# Side-chain changes in a minibinder against a Pseudoalteromonas core-binding domain

Target sequence: MSYSPFLESVRVELRTKHYSPKTKKSYLYWIKGYILFNDKKYPDEMGNREIERFLNHLAVNRAVSAATQNQALCAIIFLYRFVIKRDIKGLNYSFSKRDIALPTVLSADEAYR

Starting binder sequence: DEEDFLGGEVNMGYILQSLESLAVAFNFTDEEYEEMKAEVERVAREKNLGDAGMMALVFALVREMLKKKKAQ

Structure prediction before any mutation:
Amino acid sequence: MSYSPFLESVRVELRTKHYSPKTKKSYLYWIKGYILFNDKKYPDEMGNREIERFLNHLAVNRAVSAATQNQALCAIIFLYRFVIKRDIKGLNYSFSKRDIALPTVLSADEAYR
Amino acid sequence: DEEDFLGGEVNMGYILQSLESLAVAFNFTDEEYEEMKAEVERVAREKNLGDAGMMALVFALVREMLKKKKAQ
């Protein structure tokens, strides 16, 4: 399958949303990885099961940080919501406690490091 | 392209769009979304966390909301 026209549509949408260059590169990286992990299936043929398998693969087999896994999640949700135009719902996903610490400055008067 | 913009402004469009997208993905009600949005907007006005800090807040709020929903 040629992914060039599809990936260009992703790039156009990221530009339309005014995402930073770093975020655009990251999202394209994760979207490509998601598609390749699922044997180059078109994302419109995939759903929650494929997404959950990819995210679990990142955590278990590639041992990525929770912050990295969260970024991959956001990239994939972006893909479906704004490019495929099908909202993903009911995703079985657990946010990591270690990498989603509340910012200490959020409670500056009472938060201590 | 615009990396060298020195305004120090958080990209609130990206932050709030990410929050909304997560709220849709995890079936939050409009009330739950608005509660988290208000907290994000309050922190953005009162603190200077940058994009990374604001996204960490978004994920923490979503995690806490998911815990509340599963405890029902």

The target is a core-binding (CB) domain-containing protein from Pseudoalteromonas, possibly represented here by just one domain. Helix 1 of the 72-residue binder runs from the target's Lys17 and Tyr19, past Arg81, to the loop around Gly90, while helix 3 meets the target's Asn70, Cys74 and Phe95. All structures and binding changes described here are computational predictions, not observations.

Each trial introduces mutations into the best binder so far, called the reference, and is compared with it.

## Helices 1 and 3 at the edges of the site

Trial 1 makes the mutation Gln17→Asp. In helix 1, the glutamine lies against the target's Lys17 and Phe82 and hydrogen-bonds to its Tyr19. Following this change, the binder is predicted to bind more tightly. The aspartate keeps the Tyr19 bond and the Phe82 contact, and it forms a salt bridge with the target's Lys17. Offering the lysine an opposite charge probably explains the gain. This variant becomes the reference.

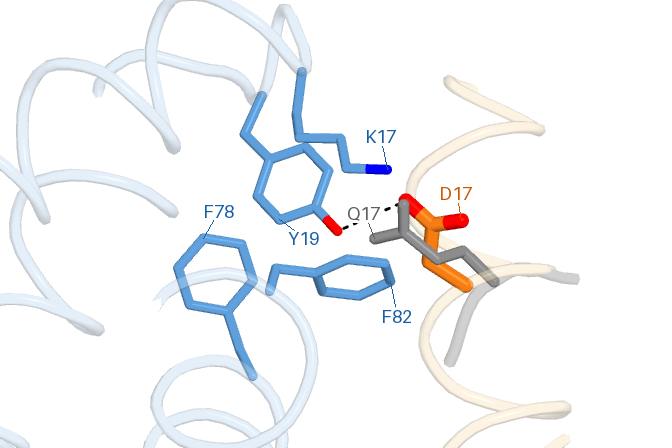
Gln17→Asp beside the target's Lys17, Tyr19 and Phe82, with the old side chain in gray, the new one in orange and target residues in blue. Only one of the repeated predictions is pictured each time, with dashes for its possible hydrogen bonds; the text follows the consensus of the predictions, so the two can differ.

Trial 2 combines Arg63→Tyr/Leu66→His in helix 3, where both original residues rest against the target's Phe95. When the pair is introduced, predicted binding is essentially unchanged. Both replacements retain Phe95, and the tyrosine also reaches the target's Lys97 and Ile100. The binder repositions, its Phe59 and Ala60 picking up the target's Leu73 and Ile100, respectively, while its Leu22 leaves Cys74. These gains and losses may cancel, and the reference stands.

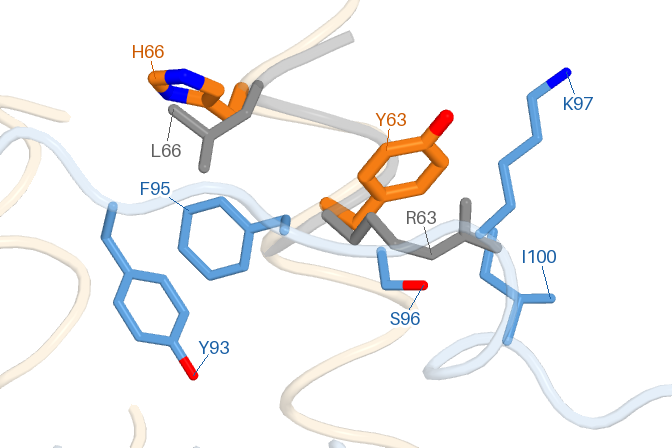
Arg63→Tyr/Leu66→His near the target's Phe95, Lys97 and Ile100.

Trial 3 tests Asp17→Pro, replacing the residue that engages the target's Lys17, Tyr19 and Phe82. With proline present, the binder's hold is expected to loosen greatly. Those interactions give way to a glancing contact with the target's Arg81. Proline has neither a charge nor a polar side chain, and it may also distort helix 1. Asp17 stays.

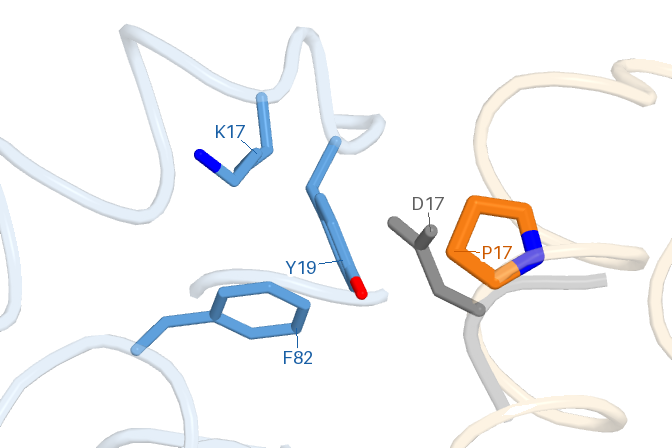
Asp17→Pro with the target's Lys17, Tyr19 and Phe82.

## The surface around the target's Cys74 and Arg81

Trial 4 introduces Ser21→Glu at a helix 1 position that hydrogen-bonds to the target's Arg81. The mutation pushes predicted binding sharply downward, and no reliable arrangement of the complex emerges. Although an acid might seem a natural partner for arginine, the binder's Glu20 already pairs with it. A larger, charged side chain may fit poorly so close to the target's hydrophobic Ile77, Phe78 and Phe82. The serine is retained.

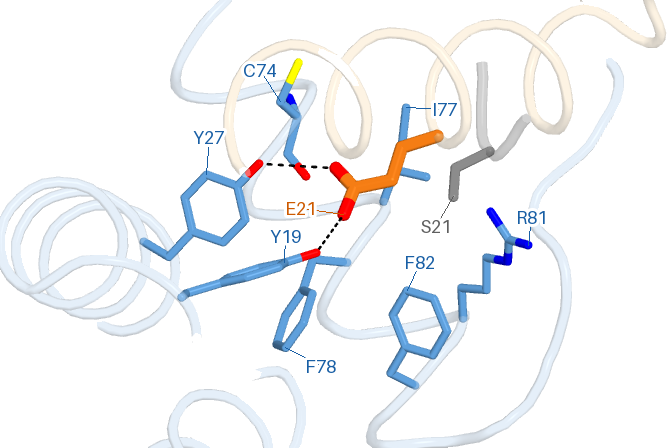
Ser21→Glu among the target's Ile77, Phe78, Arg81 and Phe82.

Trial 5 pairs Tyr14→Ile/Ala25→Phe in helix 1. The tyrosine contacts the target's Tyr19, Thr23 and Tyr27, and the alanine's backbone hydrogen-bonds to the backbone of the target's Gly90 and Leu91. After these mutations, the binder is predicted to bind far less tightly, and its placement becomes uncertain. Isoleucine may cover too little surface, or phenylalanine may force the backbones apart; the trial cannot separate these explanations. Neither change is kept.

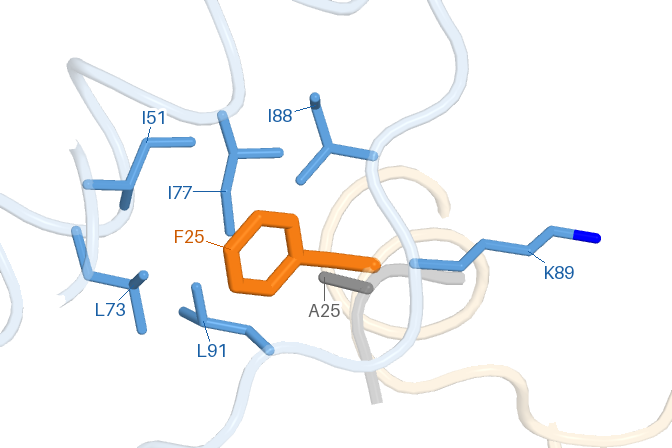
Ala25→Phe near the target's Leu73, Ile77 and Leu91.

Trial 6 joins Ser21→Asp/Phe59→Leu, altering the serine that bonds to the target's Arg81 and the helix 3 ring that lies against its Asn70 and Cys74. When both enter the reference, predicted binding is severely weakened, with no dependable model of the complex. The result echoes that of glutamate at position 21, but the smaller leucine could also leave a gap at 59. The pair is set aside.

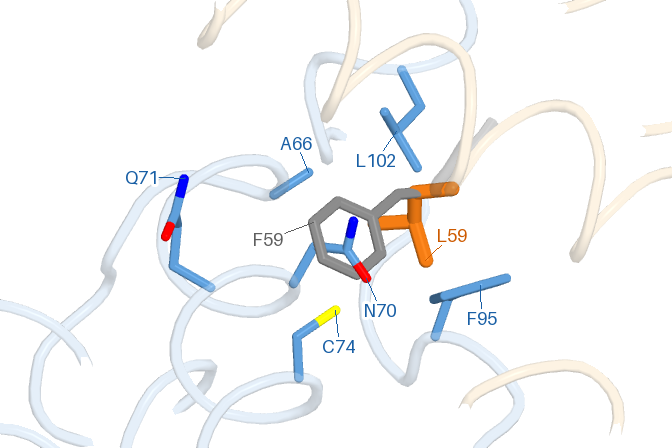
Phe59→Leu beside the target's Asn70, Cys74 and Phe95.

Trial 7 makes Ala56→Lys in helix 3, where the alanine only grazes the target's Ala101. With lysine in place, the binder's hold is expected to stay about the same. The longer side chain merely brushes the target's Ile100 and Leu102, suggesting a peripheral position with room to spare. The reference is unchanged.

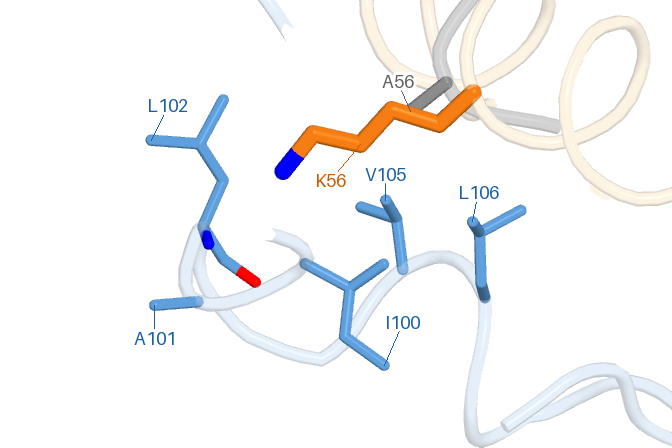
Ala56→Lys near the target's Ile100, Ala101 and Leu102.

Trial 8 applies Phe59→His alone, exchanging the ring that meets the target's Asn70 and Cys74. This drives computed binding steeply down and leaves the binder without a credible position. Histidine is aromatic but smaller and more polar, so the patch appears to need a large nonpolar ring. Phe59 remains.

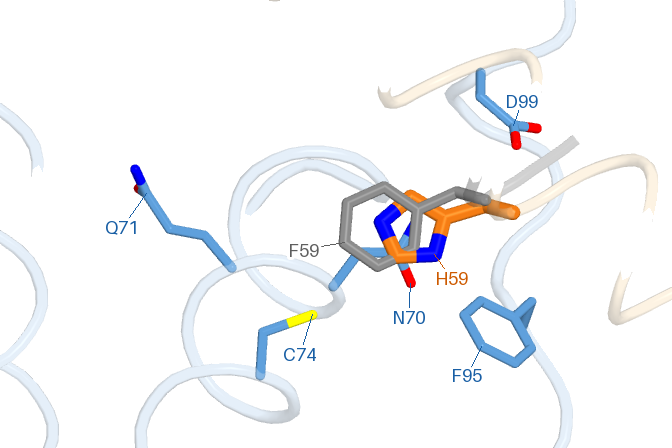
Phe59→His with the target's Asn70, Gln71, Cys74 and Phe95.

## From the target's His18 loop to its Gly90 loop

Trial 9 tests Asn11→Thr in the binder's N-terminal loop, where the asparagine hydrogen-bonds to the backbone of the target's His18. Following the mutation, the binder is predicted to bind much less tightly. Threonine makes no lasting contact. The binder's Asp17 gains packing with the target's Tyr19 but loses Phe82, its Val24 leaves Lys89, and its Ala25 loses the backbone bond to Leu91. The asparagine's amide may therefore help hold all of helix 1 in register, and it is kept.

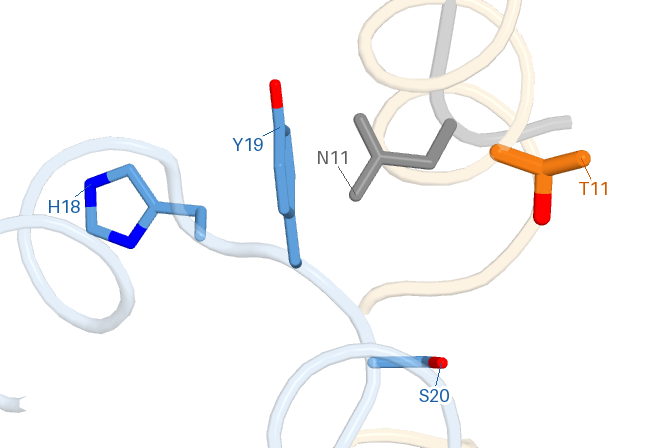
Asn11→Thr beside the target's His18, Tyr19 and Ser20.

Trial 10 changes adjacent residues, Val24→Phe/Ala25→Asp. The valine touches the target's Asp87 and Lys89, while the alanine bonds through its backbone to the target's Gly90 and Leu91. When the two are replaced, predicted binding is greatly weakened and the complex cannot be modelled with confidence. Bulk at 24 or a charge near the target's Ile77 and Leu91 could be responsible. The reference stands.

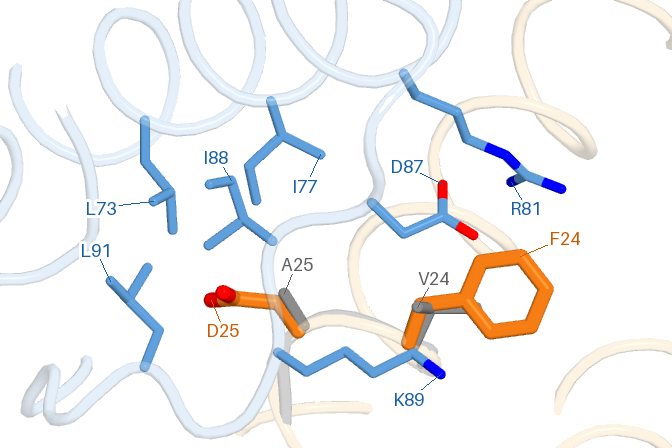
Val24→Phe/Ala25→Asp, with the variant overlaid on the earlier design's pose, near the target's Ile77, Asp87, Lys89 and Leu91.

Trial 11 combines Ala25→Gln/Phe59→Ser, affecting the backbone contact with the target's Gly90 and Leu91 and the packing against its Asn70 and Cys74. With both present, the binder's hold is expected to loosen drastically, and no convincing binding mode is found. Given the histidine result, losing Phe59 could suffice, so the effect of glutamine remains unknown. Both are discarded.

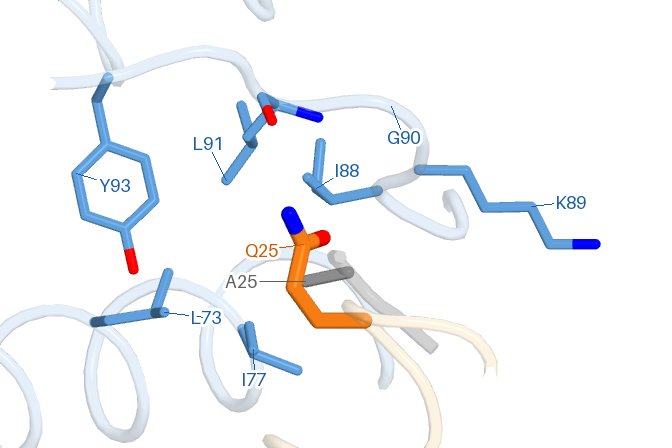
Ala25→Gln among the target's Leu73, Ile77, Gly90 and Leu91.

Trial 12 introduces Tyr14→Ala/Val24→Ile. The tyrosine spans the target's Tyr19, Thr23 and Tyr27, and the valine meets its Asp87 and Lys89. Together the mutations push predicted binding downward. Alanine retains only Tyr19, whereas isoleucine keeps the valine's partners and adds the target's Arg81. The binder's Leu22 also loses the target's Cys74. Removal of the broad tyrosine ring is the likelier cause, though it is not isolated, and the reference is retained.

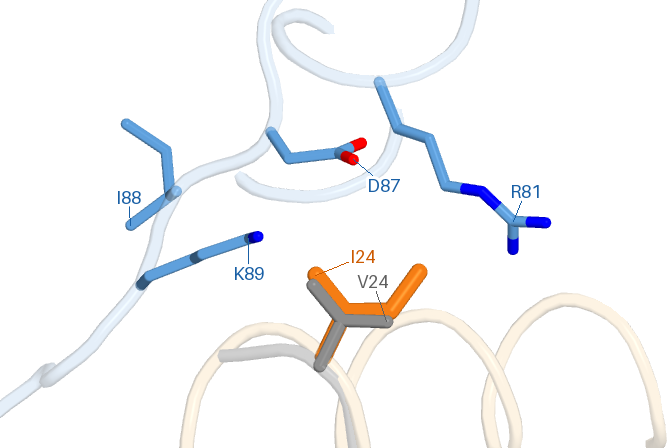
Val24→Ile with the target's Arg81, Asp87 and Lys89.

Trial 13 makes Glu20→Pro, replacing a helix 1 residue that lies along the target's Arg81 and forms a salt bridge with it. After the change, the binder is predicted to bind far more weakly, without a trustworthy orientation. Proline removes both the charge and a backbone hydrogen-bond donor, so a lost ion pair and a disturbed helix are both plausible causes. Glu20 stays.

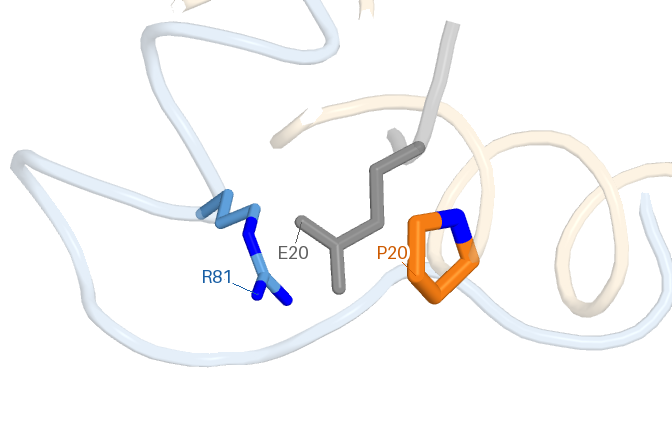
Glu20→Pro beside the target's Arg81.

Trial 14 pairs Leu22→Gly/Glu39→Phe. The leucine contacts the target's Leu73 and Cys74, while the glutamate, in helix 2, has no consistent partner on the target. When these mutations are introduced, computed binding falls sharply and the binder's location becomes unreliable. Glycine removes hydrophobic bulk and may destabilize helix 1, although an effect of Phe39 on the fold cannot be excluded. Neither is carried forward.

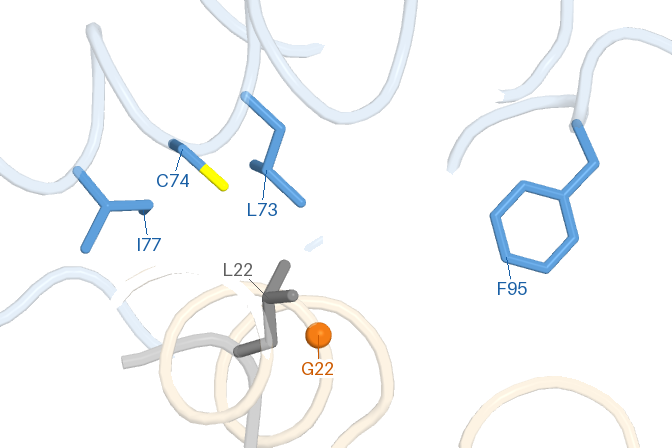
Leu22→Gly near the target's Leu73, Cys74 and Ile77.

## The binder's N-terminal loop and its helical contacts

Trial 15 combines Glu2→Pro/Ala25→Val. The glutamate, near the N terminus, makes no persistent contact, and the alanine bonds to the backbone of the target's Gly90 and Leu91. Provided both changes are present, the binder's hold is predicted to tighten. Proline settles against the target's Tyr29 and Trp30, while valine meets its Ile77 and keeps the Gly90 bond, though not that to Leu91.

The binder also moves. Its Glu3 now hydrogen-bonds to the target's Ser65 and Thr68, while its Asp17 leaves the target's Phe82 and its Leu22 leaves Leu73 and Cys74. An anchored terminus and a compact hydrophobic side chain at 25 may both contribute, but neither can be credited alone. This variant becomes the reference.

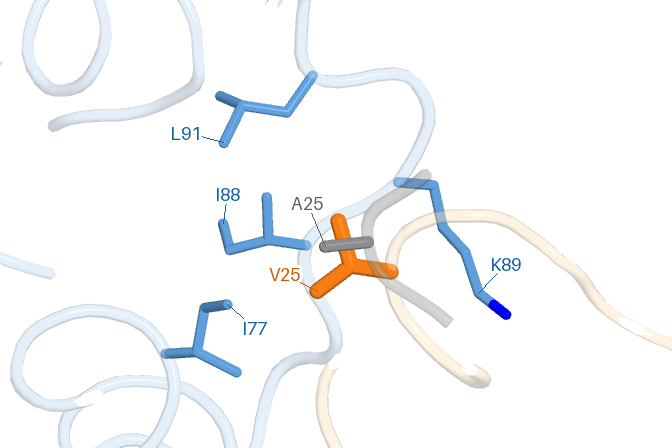
Ala25→Val beside the target's Ile77, Ile88 and Leu91.

Trial 16 tests Gly13→Pro/Lys47→His. The glycine, in helix 1, skims the target's Tyr19, and the lysine, in a loop, has no stable contact. The pair leaves predicted binding about where it was. Proline lightly touches the target's His18 and Tyr19, and histidine finds no regular partner. As the binder readjusts, its Arg63 gains the target's Lys97, its Pro2 loses Trp30, and its Glu3 loses Ser65. These particular terminal contacts may thus be dispensable or offset elsewhere. The reference stands.

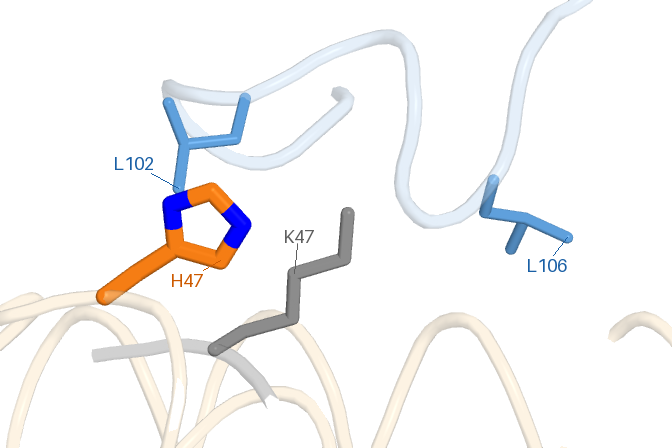
Lys47→His with the target's Leu102 and Leu106.

Trial 17 applies Arg63→Tyr alone, where the arginine rests on the target's Phe95. Following this mutation, the binder is expected to bind about as tightly as the reference. Tyrosine keeps Phe95 and adds the target's Ile100. As in trial 2, extra contact at this edge seems to bring little benefit, and the arginine is retained.

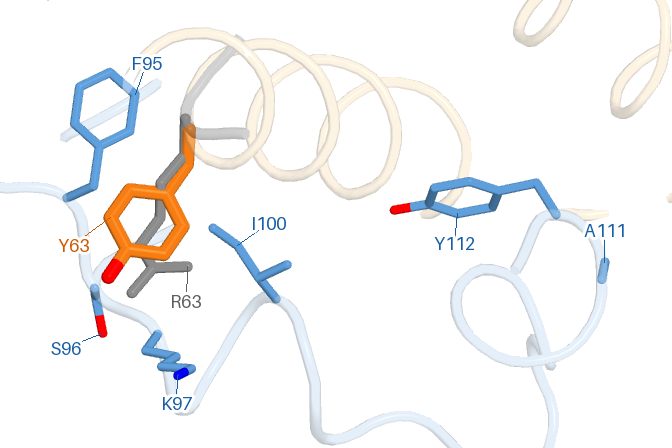
Arg63→Tyr near the target's Phe95, Lys97 and Ile100.

Trial 18 joins Phe5→Tyr/Asn11→Asp in the N-terminal loop. The phenylalanine lies against the target's Lys25, Ser26 and Tyr29, and the asparagine bonds to the backbone of its His18. When both are introduced, predicted binding is markedly weakened. Tyrosine has no sustained contact, and aspartate bonds instead to the backbone of the target's Ser20. The binder shifts, and its Glu3 releases the target's Ser65 and Thr68. As with threonine at 11, losing the His18 bond may be the cause, although the added hydroxyl at 5 could also dislodge the loop. The pair is not kept.

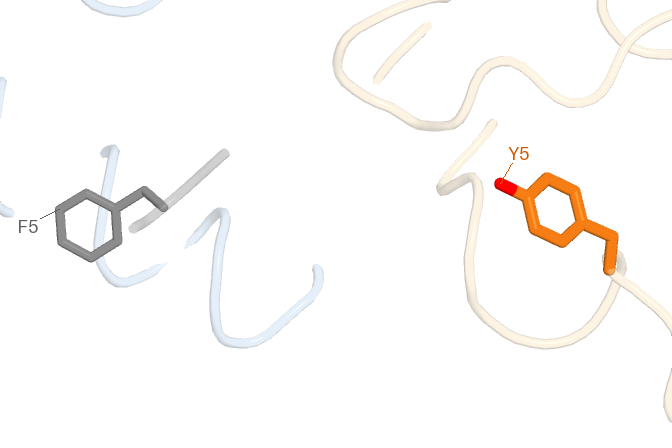
Phe5→Tyr, with the old binder overlaid on the new pose and no target residue close enough to be drawn.

## What the target asks of a binder

The best design is that of trial 15, carrying Glu2→Pro/Gln17→Asp/Ala25→Val. It is predicted to bind far better than the starting binder, and its interface is modelled with confidence.

Final binder sequence: DPEDFLGGEVNMGYILDSLESLAVVFNFTDEEYEEMKAEVERVAREKNLGDAGMMALVFALVREMLKKKKAQ

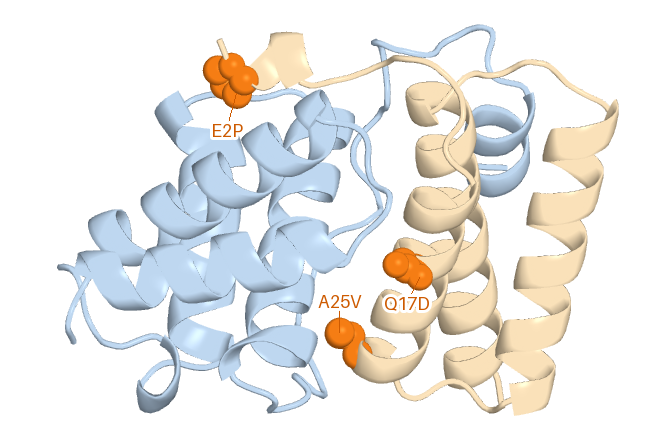
The whole final complex, with the target in pale blue, the binder in pale orange and side chains that differ from the start as orange spheres.

The predictions favor a set of polar anchors on the binder: an amide at 11 for the backbone of the target's His18, aspartate at 17 for its Tyr19, and glutamate at 20 with a small serine at 21 for its Arg81. The salt bridge to the target's Lys17 accompanies the first gain but is not evident in the final model.

They also favor a large nonpolar ring at 59, against the target's Asn70, Leu73, Cys74, Tyr93 and Phe95. Support is less direct, coming from paired mutations, for tyrosine at 14, leucine at 22, a compact hydrophobic residue at 25 beside the target's Ile77, and Pro2 and Phe5 near its Tyr29. Binder positions 13, 47, 56, 63 and 66 tolerate the changes tried without a predicted gain.

The predictions argue against proline at 17 or 20, glutamate at 21, histidine at 59 and threonine at 11. More tentatively, they disfavor aspartate at 11 or 21, smaller residues at 14, 22 or 59, an aromatic ring at 24, and bulky or polar side chains at 25.